User: The target is a DUF1330 domain-containing protein from Rhodospirillales.

Target sequence: MAAYVIYNLTELVDEKAMGDYVQKFNAMFGKYDGKVLAIAPDFDVLEGDWNAERVVIIEFADMHALKRWHDADEYHPLIKLRQSAARGDMIALTGLG

Starting nanobody, numbered sequentially: QVQLQESGGGLVQPGGSLRLSCSASGSNFRIFTIGWYRQALGKQRELVANISPRGRTKYIDSVKGRFTISRDNAKNMVYLQMNSLKPEDTAVYFCNAIGLGWTLNEGLQDYWGQGTQVTVSS

The two are predicted to dock like this:
């Protein structure tokens, strides 16, 4: 069952730090077999109040693959960098297949 | 790619007003945070105000309540309304567009205009 990360970036605090994060993410992410499906800030709110500047969607083969990336020792410092650059919430969920 | 052009600078008396405009050409202007920076003679360039793609604004303390940033994504325009101008506001004002593109491979994109002079003197 495919697994998904959804990152709801609510406020970009430091654009240059976010650029640094993205560069480092790109350098390490290829070994984790994830696929970035969306990073666009240009989205329509169809219903309700959606408080985000950018939504990121990443697909993995399964939840094990997703957590292998998120829990990796080399990713931990990048989590801190990302959090210094932006406020947001990140969830993981399993798709239907 | 984004290309930026400032306009609306000039000479104004203290207490007066000016409206700066930043026009953009190229794709995806609406996905960038647009900022106004200023550089006084002999000083470092400093942020004045910025506006996120979705309209969140930030101002430095010295201009808050006097300056208003706004954007019109349909026209690829950003404006800085400058009221109650003071001599310390005298500077070259630059428009900046910064952000990530539609893909991570584009990385951080950071574009600058040529600047427009604002002079506040009696």
């Amino acid at each position: 069952m495919a697994a998904y990360v959804i990152y709801n970036l609510t406020e970009l605090v430091d654009e240059k730090a976010m650029g640094d994060y993205v560069q480092k993410f790109n350098a390490m992410f290829g070994k984790y077999d994830g696929k970035v499906l969306a990073i666009a800030p240009d989205f329509d709110v169809l219903e309700g109040d959606w408080n985000a500047e950018r939504v990121v969607i990443i697909e993995f083969a399964d939840m094990h693959a997703l957590k292998r990336w998120h829990d990796a020792d080399e990713y931990h410092p990048l989590i801190k960098l990302r959090q210094s650059a932006a406020r947001g919430d990140m969830i993981a969920l399993t798709g239907l297949g | 790619q984004v290309q930026l052009q400032e306009s609306g600078g000039g000479l104004v008396q203290p207490g007066g007003s000016l409206r700066l405009s930043c026009s953009a050409s190229g794709s995806n202007f609406r996905i960038f945070t647009i900022g106004w920076y200023r550089q006084a003679l002999g000083k470092q360039r400093e942020l004045v105000a910025n506006i996120s793609p979705r309209g969140r604004t930030k101002y430095i303390d010295s201009v808050k309540g006097r300056f208003t940033i706004s954007r019109d994504n349909a026209k690829n325009m950003v404006y800085l309304q400058m009221n109650s101008l003071k001599p310390e506001d005298t500077a070259v004002y630059f428009c900046n567009a910064i952000g990530l593109g539609w893909t991570l491979n584009e990385g951080l994109q950071d574009y600058w205009g040529q600047g427009t002079q604002v002079t506040v003197s009696s």

Advisor: Every structure and binding outcome here is predicted, not measured.

User: What does Ser52Ala + Leu100Phe + Leu104Asn do to the nanobody?

Advisor: Ser52 in CDR2 hydrogen-bonds to target Glu53. In CDR3, Leu100 rests on target Met18 and Val22, and Leu104 on Val22, Phe25, Val36 and Ile39. The combination is predicted to be deleterious. Phe100 gains contacts, but Ala52 loses the hydrogen bond and polar Asn104 leaves the hydrophobic patch, which probably outweighs that gain.

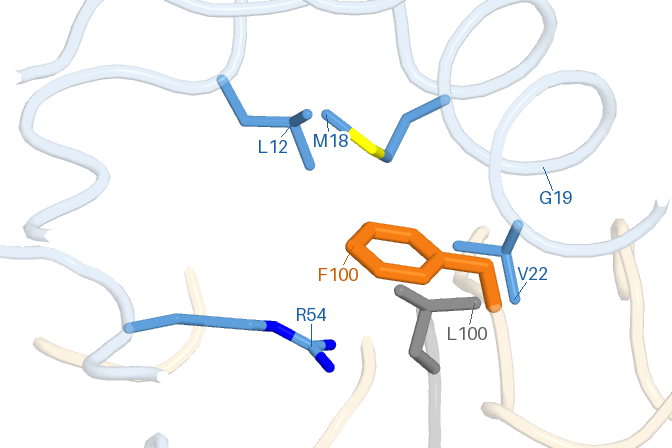
Leu100Phe beside target Met18, Val22 and Arg54, with old side chains gray, new ones orange and target residues blue. Each close-up shows one of several predicted models, with close polar atoms joined by dashes; the text counts only contacts that most of the models share.

User: And Pro53Arg + Trp102Arg + Leu104Trp, again from the start?

Advisor: Pro53 grazes target Glu53, Trp102 lies against target Ala40 and Asp42, and Leu104 covers that hydrophobic patch. This design is predicted to be strongly beneficial and becomes the best design so far. Both arginines form salt bridges with target Asp42, and Arg53 hydrogen-bonds to the backbone of target Pro41 and Glu53. Trp104 spreads across target Met18, Tyr21, Val22, Phe25, Ile39 and Val56. Charge pairing and broader hydrophobic burial may both contribute.

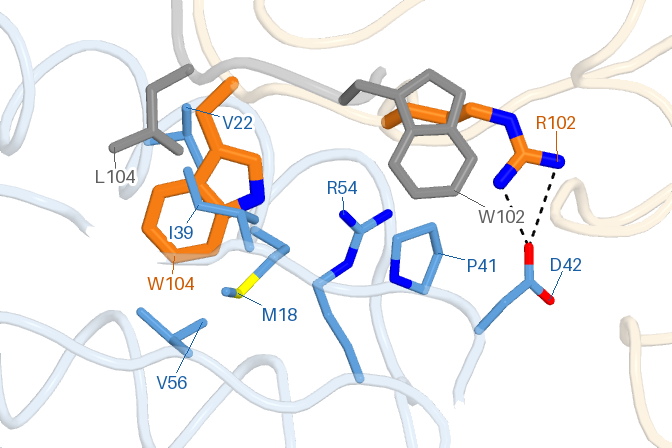
Leu104Trp and Trp102Arg with target Val22, Ile39 and Asp42.

User: What about adding Thr33Ile + Arg56Lys + Ile98Trp?

Advisor: Thr33 in CDR1 hydrogen-bonds to target Glu15, Arg56 pairs with target Glu11, and Ile98 leans on target Glu15 and Lys16. The set is predicted to be severely deleterious, and no reliable complex emerges. Isoleucine cannot replace threonine's hydrogen bond, and tryptophan may crowd the target helix.

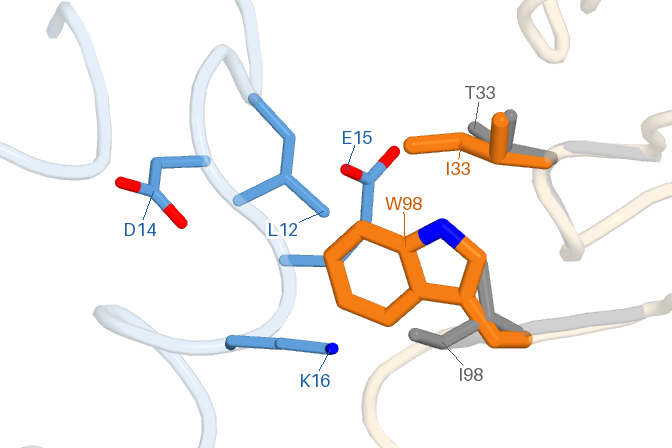
Ile98Trp and Thr33Ile laid onto the earlier pose, near target Glu15 and Lys16.

User: How does Asn28Asp + Ser52Lys + Arg54Asn compare with the best design so far?

Advisor: There, Asn28 and Ser52 make no lasting contact, while binder Arg54 touches target Glu53 and the backbone of target Ala52. The edits are predicted to be beneficial and are carried forward. Lys52 reaches target Glu15 for a salt bridge and hydrogen-bonds to the target's Val13 backbone, while Asn54 bonds to target Glu11. Since Asp28 stays clear, these polar links are the likelier explanation.

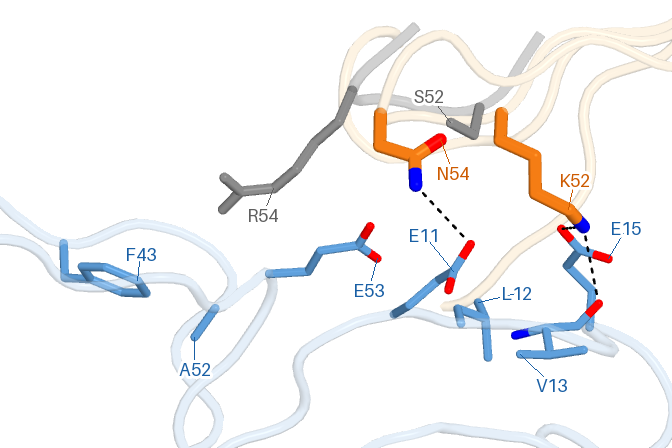
Arg54Asn and Ser52Lys among target Glu11, Val13, Glu15 and Glu53.

User: Next is Lys52Ser + Arg56Lys + Trp104Pro.

Advisor: Lys52 and Arg56 pair with target Glu15 and Glu11, and Trp104 covers the patch while its backbone bonds to target Asn26. The effect is predicted to be highly deleterious, with the binder's position uncertain. Serine cannot form a salt bridge, and proline has neither a broad ring nor a backbone NH, so two anchors may fail together.

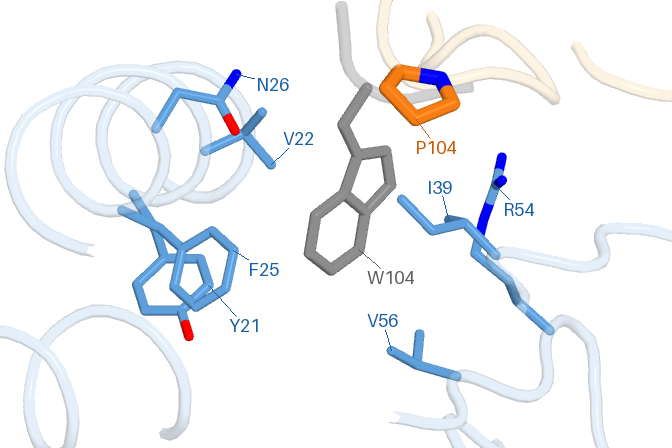
Trp104Pro laid onto the earlier pose, facing target Val22, Phe25 and Asn26.

User: What happens with Ile31Val + Arg53Lys + Asn54Ser?

Advisor: Ile31 touches target Pro41, Arg53 engages target Pro41, Asp42 and Glu53, and Asn54 bonds to target Glu11. This design is predicted to be deleterious. Val31 and Lys53 largely preserve their contacts, but the shorter Ser54 misses target Glu11. That may explain the decline, along with a lost backbone bond between Leu100 and target Arg54.

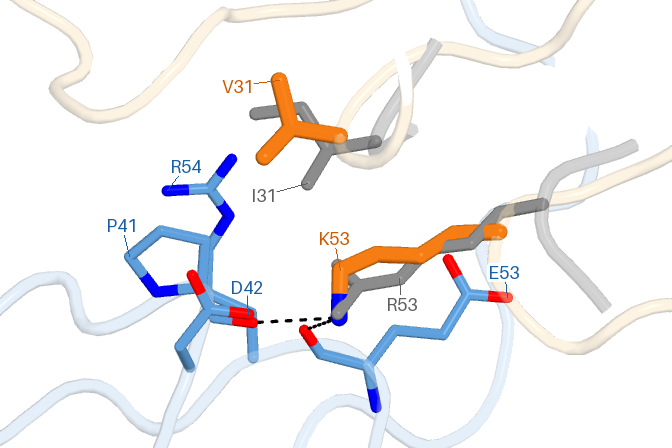
Arg53Lys and Ile31Val near target Pro41, Asp42 and Glu53.

User: And Thr33Ile + Asn105Arg + Leu108Gly?

Advisor: Thr33 bonds to target Glu15, Asn105 brushes target Asn26, and Leu108 lies along target Glu15, Lys16 and Gly19. Together they are predicted to be strongly deleterious, leaving no dependable pose. Losing both the hydroxyl and the leucine side chain plausibly loosens the hold around target Glu15.

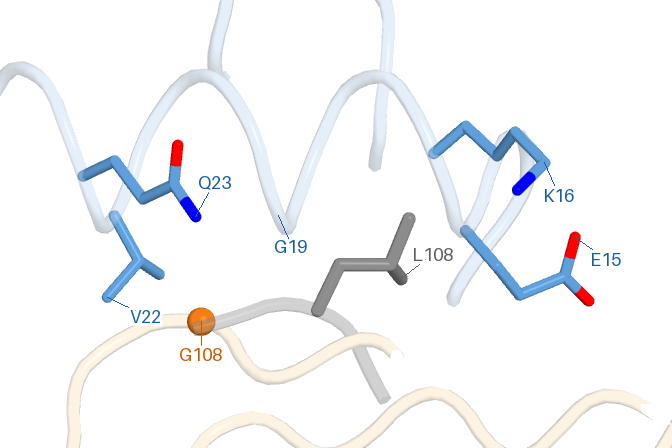
Leu108Gly beside target Glu15, Lys16 and Gly19.

User: How about Ile98Leu + Gly99Ala + Leu108Pro, all in CDR3?

Advisor: Ile98 and Leu108 both rest on target Glu15 and Lys16, and Gly99 skims target Glu15. The result is predicted to be severely deleterious, and the model cannot place the binder confidently. Adding proline and removing glycine both restrict the backbone, which could distort the loop against this helix.

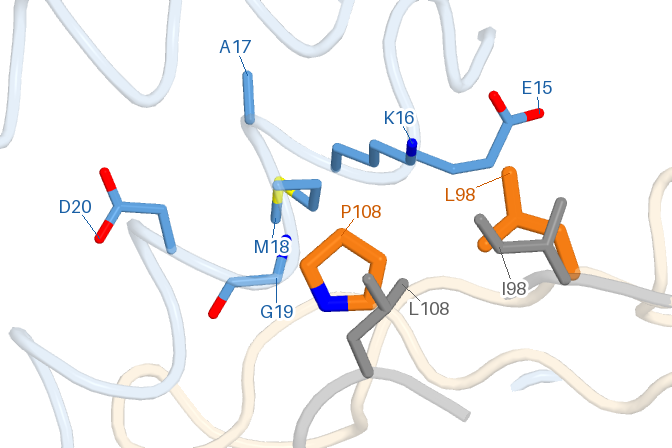
Leu108Pro and Ile98Leu laid onto the earlier pose, by target Glu15, Lys16 and Gly19.

User: What does Arg53Asn + Leu100Lys + Leu108Glu do?

Advisor: Arg53 pairs with target Asp42, Leu100 sits on target Met18 and Val22, and Leu108 lines the same helix. This trio is predicted to be highly deleterious, with no trustworthy binding geometry. Lysine would face hydrophobic side chains, glutamate would approach target Glu15, and asparagine probably falls short of arginine's partners.

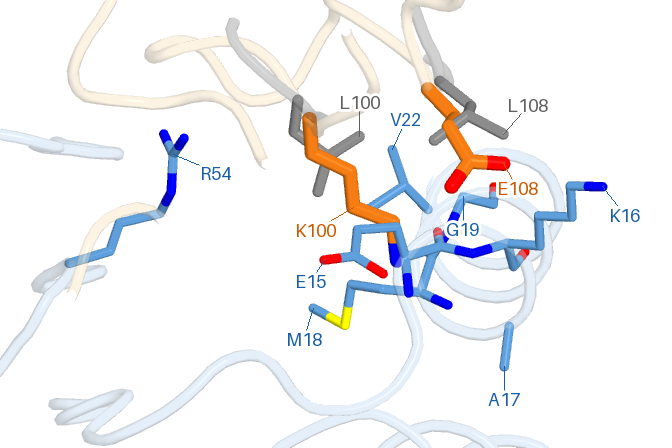
Leu100Lys and Leu108Glu laid onto the earlier pose, near target Glu15, Met18 and Val22.

User: And Arg53Met + Ile98Asn + Asn105Gln?

Advisor: Arg53 bonds to the backbone of target Pro41 and Glu53, Ile98 contacts target Glu15 and Lys16, and Asn105 hardly meets target Asn26. The edits are predicted to be strongly deleterious, and the pose is unresolved. Methionine's side chain cannot donate those hydrogen bonds, and asparagine offers less nonpolar surface than isoleucine, so either could be responsible.

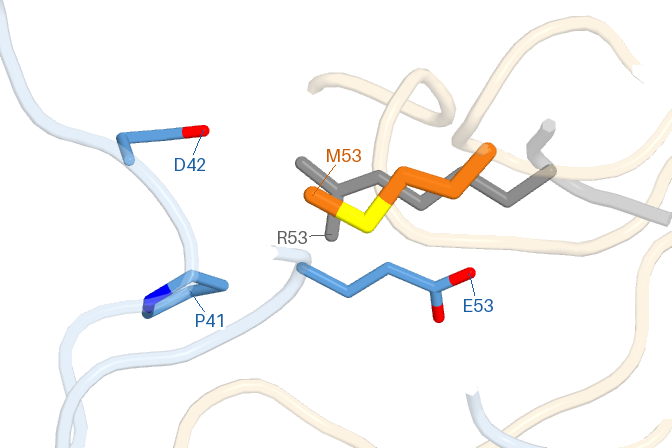
Arg53Met with target Pro41, Asp42 and Glu53.

User: What about Arg30Tyr + Arg56Lys + Leu100Ile?

Advisor: Arg30 and Arg56 form salt bridges with target Asp42 and Glu11, respectively, while Leu100 touches target Met18 and Val22. This combination is predicted to be beneficial and is now the best design so far. Tyr30 hydrogen-bonds to target Asp42, and Ile100 keeps target Met18. Lys56 retains its salt bridge despite nearby target Arg87, suggesting that lysine alone does not explain the earlier setbacks. Several contacts disappear, including Arg53's salt bridge, so the contacts do not explain the gain.

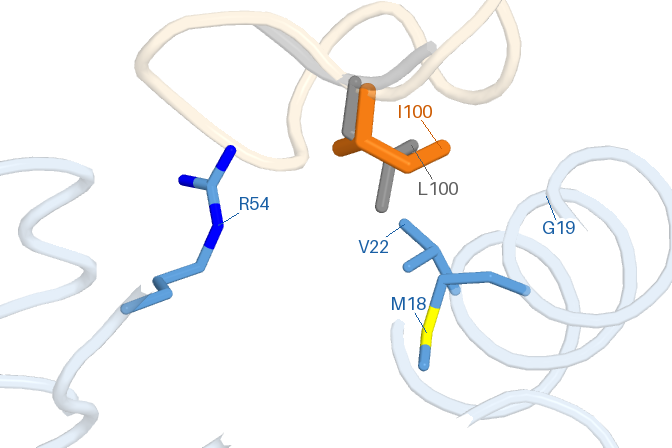
Leu100Ile beside target Met18, Val22 and Arg54.

User: From there, how does Arg102Tyr + Gly107Ala + Leu108Trp fare?

Advisor: Arg102 pairs with target Asp42, Gly107 grazes target Val22, and Leu108 spans target Glu15, Lys16 and Gly19. The design is predicted to be severely deleterious. Tyr102 offers target Asp42 only a hydrogen bond, Ala107 makes no lasting contact, and Trp108 keeps only target Gly19. Lost charge pairing and a poorer helix fit probably add up.

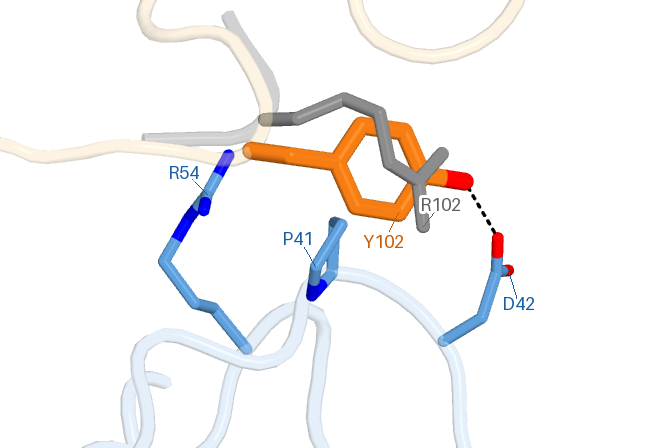
Arg102Tyr near target Pro41, Asp42 and Arg54.

User: And Arg53Lys + Ile100Val + Gly107Gln?

Advisor: Arg53 holds the backbone of target Pro41 and Glu53, Ile100 contacts target Met18 and Arg54, and Gly107 lies near target Val22. These edits are predicted to be highly deleterious. Lys53 keeps both backbone bonds, but Val100 loses the one to target Arg54, and Gln107 finds no steady partner. Lys52 and Asn54 also lose their bonds to target Val13 and Glu11, suggesting a wider shift.

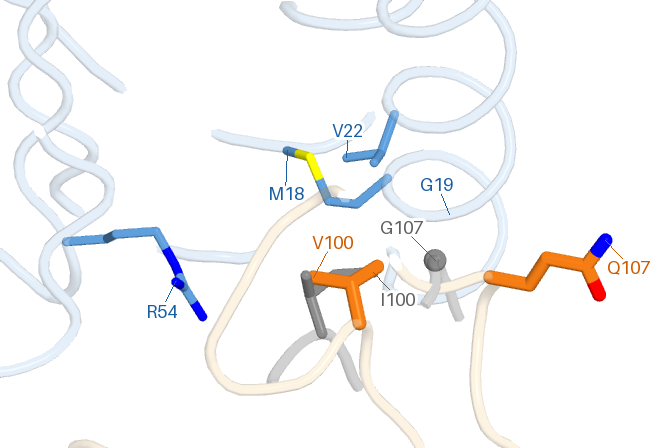
Ile100Val and Gly107Gln by target Met18, Gly19 and Val22.

User: What comes of Lys52Ser + Ile100Leu + Trp104Pro?

Advisor: Lys52 links to target Val13 and Glu15, Ile100 touches target Met18, and Trp104 covers the hydrophobic patch. The outcome is predicted to be strongly deleterious, without a credible pose. Leu100 is present in earlier well-placed designs, so suspicion falls on the serine and proline, which again appear together.

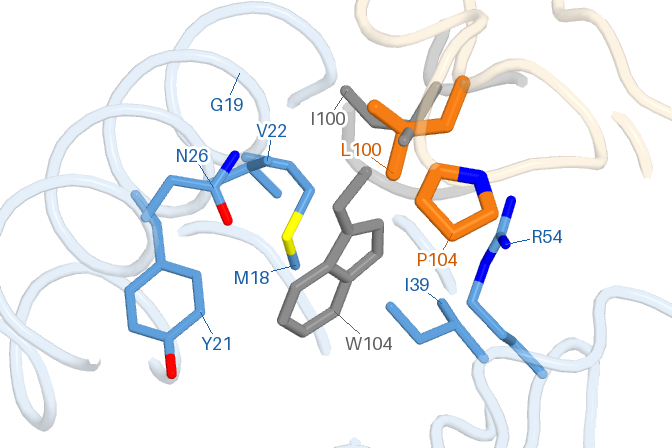
Trp104Pro and Ile100Leu laid onto the earlier pose, with target Met18, Val22 and Ile39.

User: How about Ile31Asn + Lys52Arg + Leu108Val?

Advisor: Ile31 rests on target Pro41, Lys52 bonds to target Val13 and Glu15, and Leu108 lies along the helix. This set is predicted to be severely deleterious. Arg52 touches target Val13 but makes neither bond, so positive charge alone seems insufficient. Asn31 and Val108 only skim their partners, and Trp104 loses target Tyr21 and Asn26.

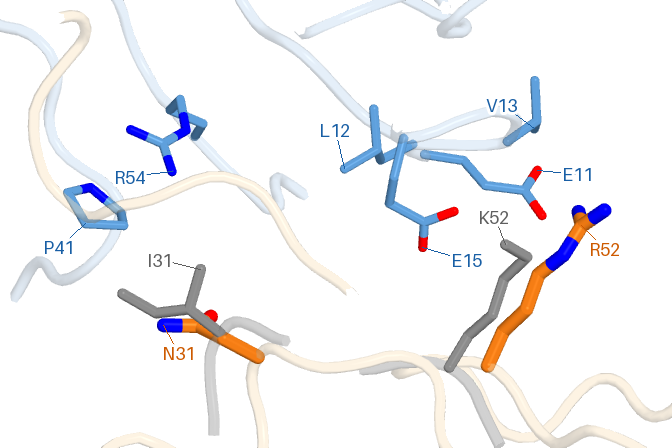
Lys52Arg and Ile31Asn near target Val13, Glu15 and Pro41.

User: And Tyr30Glu + Thr103Asp + Gly107Ser?

Advisor: Tyr30 hydrogen-bonds to target Asp42, while Thr103 and Gly107 lightly touch target Arg54 and Val22. The change is predicted to be highly deleterious. Ser107 gains target Gly19 and Gln23, but Asp103 finds no stable partner and Asn54 loses target Glu11. Glu30 sits near target Asp42, making repulsion a likely contributor.

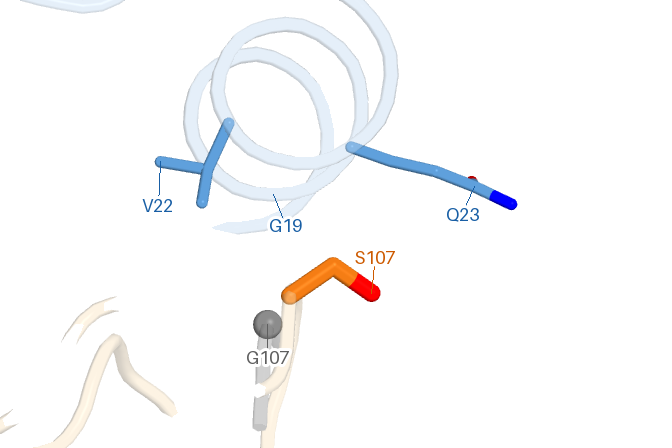
Gly107Ser beside target Gly19, Val22 and Gln23.

User: What does Thr33His + Lys52Phe + Trp104Tyr do?

Advisor: Thr33 and Lys52 both engage target Glu15, and Trp104 reaches across the patch from target Tyr21 to Val56. The design is predicted to be strongly deleterious. His33 still bonds to target Glu15, but Phe52 trades the salt bridge for contact with target Glu11. The smaller Tyr104 keeps target Val22, Phe25 and Ile39 but misses Tyr21 and Val56. Both losses probably count.

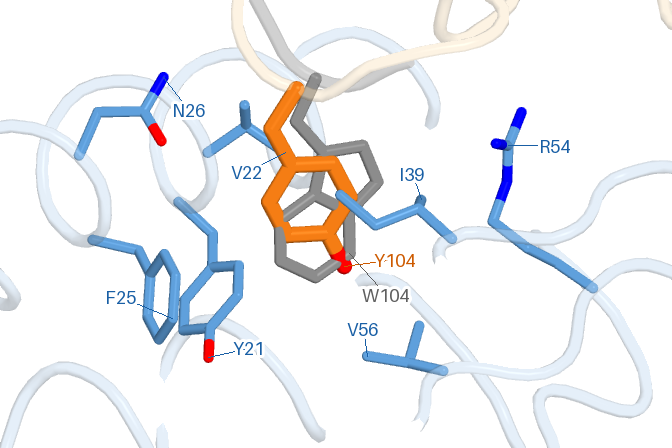
Trp104Tyr against target Tyr21, Val22, Phe25, Ile39 and Val56.

User: Which design is best overall?

Advisor: It carries Asn28Asp + Arg30Tyr + Ser52Lys + Pro53Arg + Arg54Asn + Arg56Lys + Leu100Ile + Trp102Arg + Leu104Trp. It has a confidently modelled interface and is predicted to be far better than the start.

Its sequence: QVQLQESGGGLVQPGGSLRLSCSASGSDFYIFTIGWYRQALGKQRELVANIKRNGKTKYIDSVKGRFTISRDNAKNMVYLQMNSLKPEDTAVYFCNAIGIGRTWNEGLQDYWGQGTQVTVSS

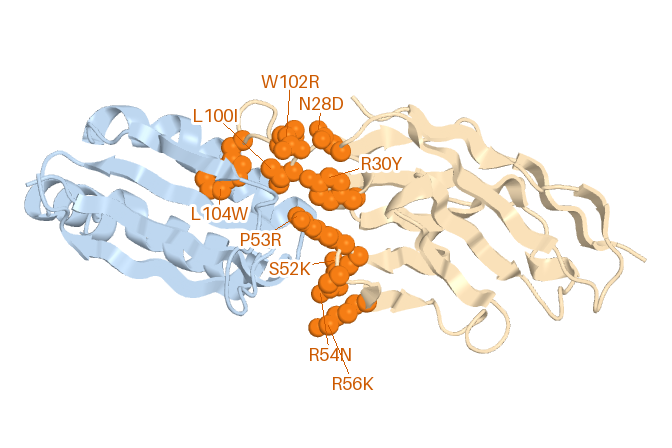
The final complex, target pale blue and binder pale orange, with changed side chains as orange spheres.

User: What does this target want from a binder?

Advisor: Because the edits come in groups, individual roles are inferred. The predictions favor a large aromatic, tryptophan, at binder position 104, covering target Tyr21, Val22, Phe25, Ile39 and Val56. They favor aliphatic side chains along the neighboring helix, with isoleucine at 98 and 100 and leucine at 108, plus Ile31 against target Pro41.

The acidic surroundings suit positive charges and hydrogen-bond donors: the binder's Lys52 and Thr33 for target Glu15, Asn54 and Lys56 for Glu11, Arg102 and Tyr30 for Asp42, and Arg53 for the backbone of Pro41 and Glu53.

The predictions disfavor smaller or polar residues at 104, proline at 104 or 108, charges against the hydrophobic surface, and acids near target Asp42. Designs replacing Thr33, Lys52, Arg53, Gly107 or Leu108 all fare worse, even with similar side chains, so reach and shape appear to matter alongside chemistry.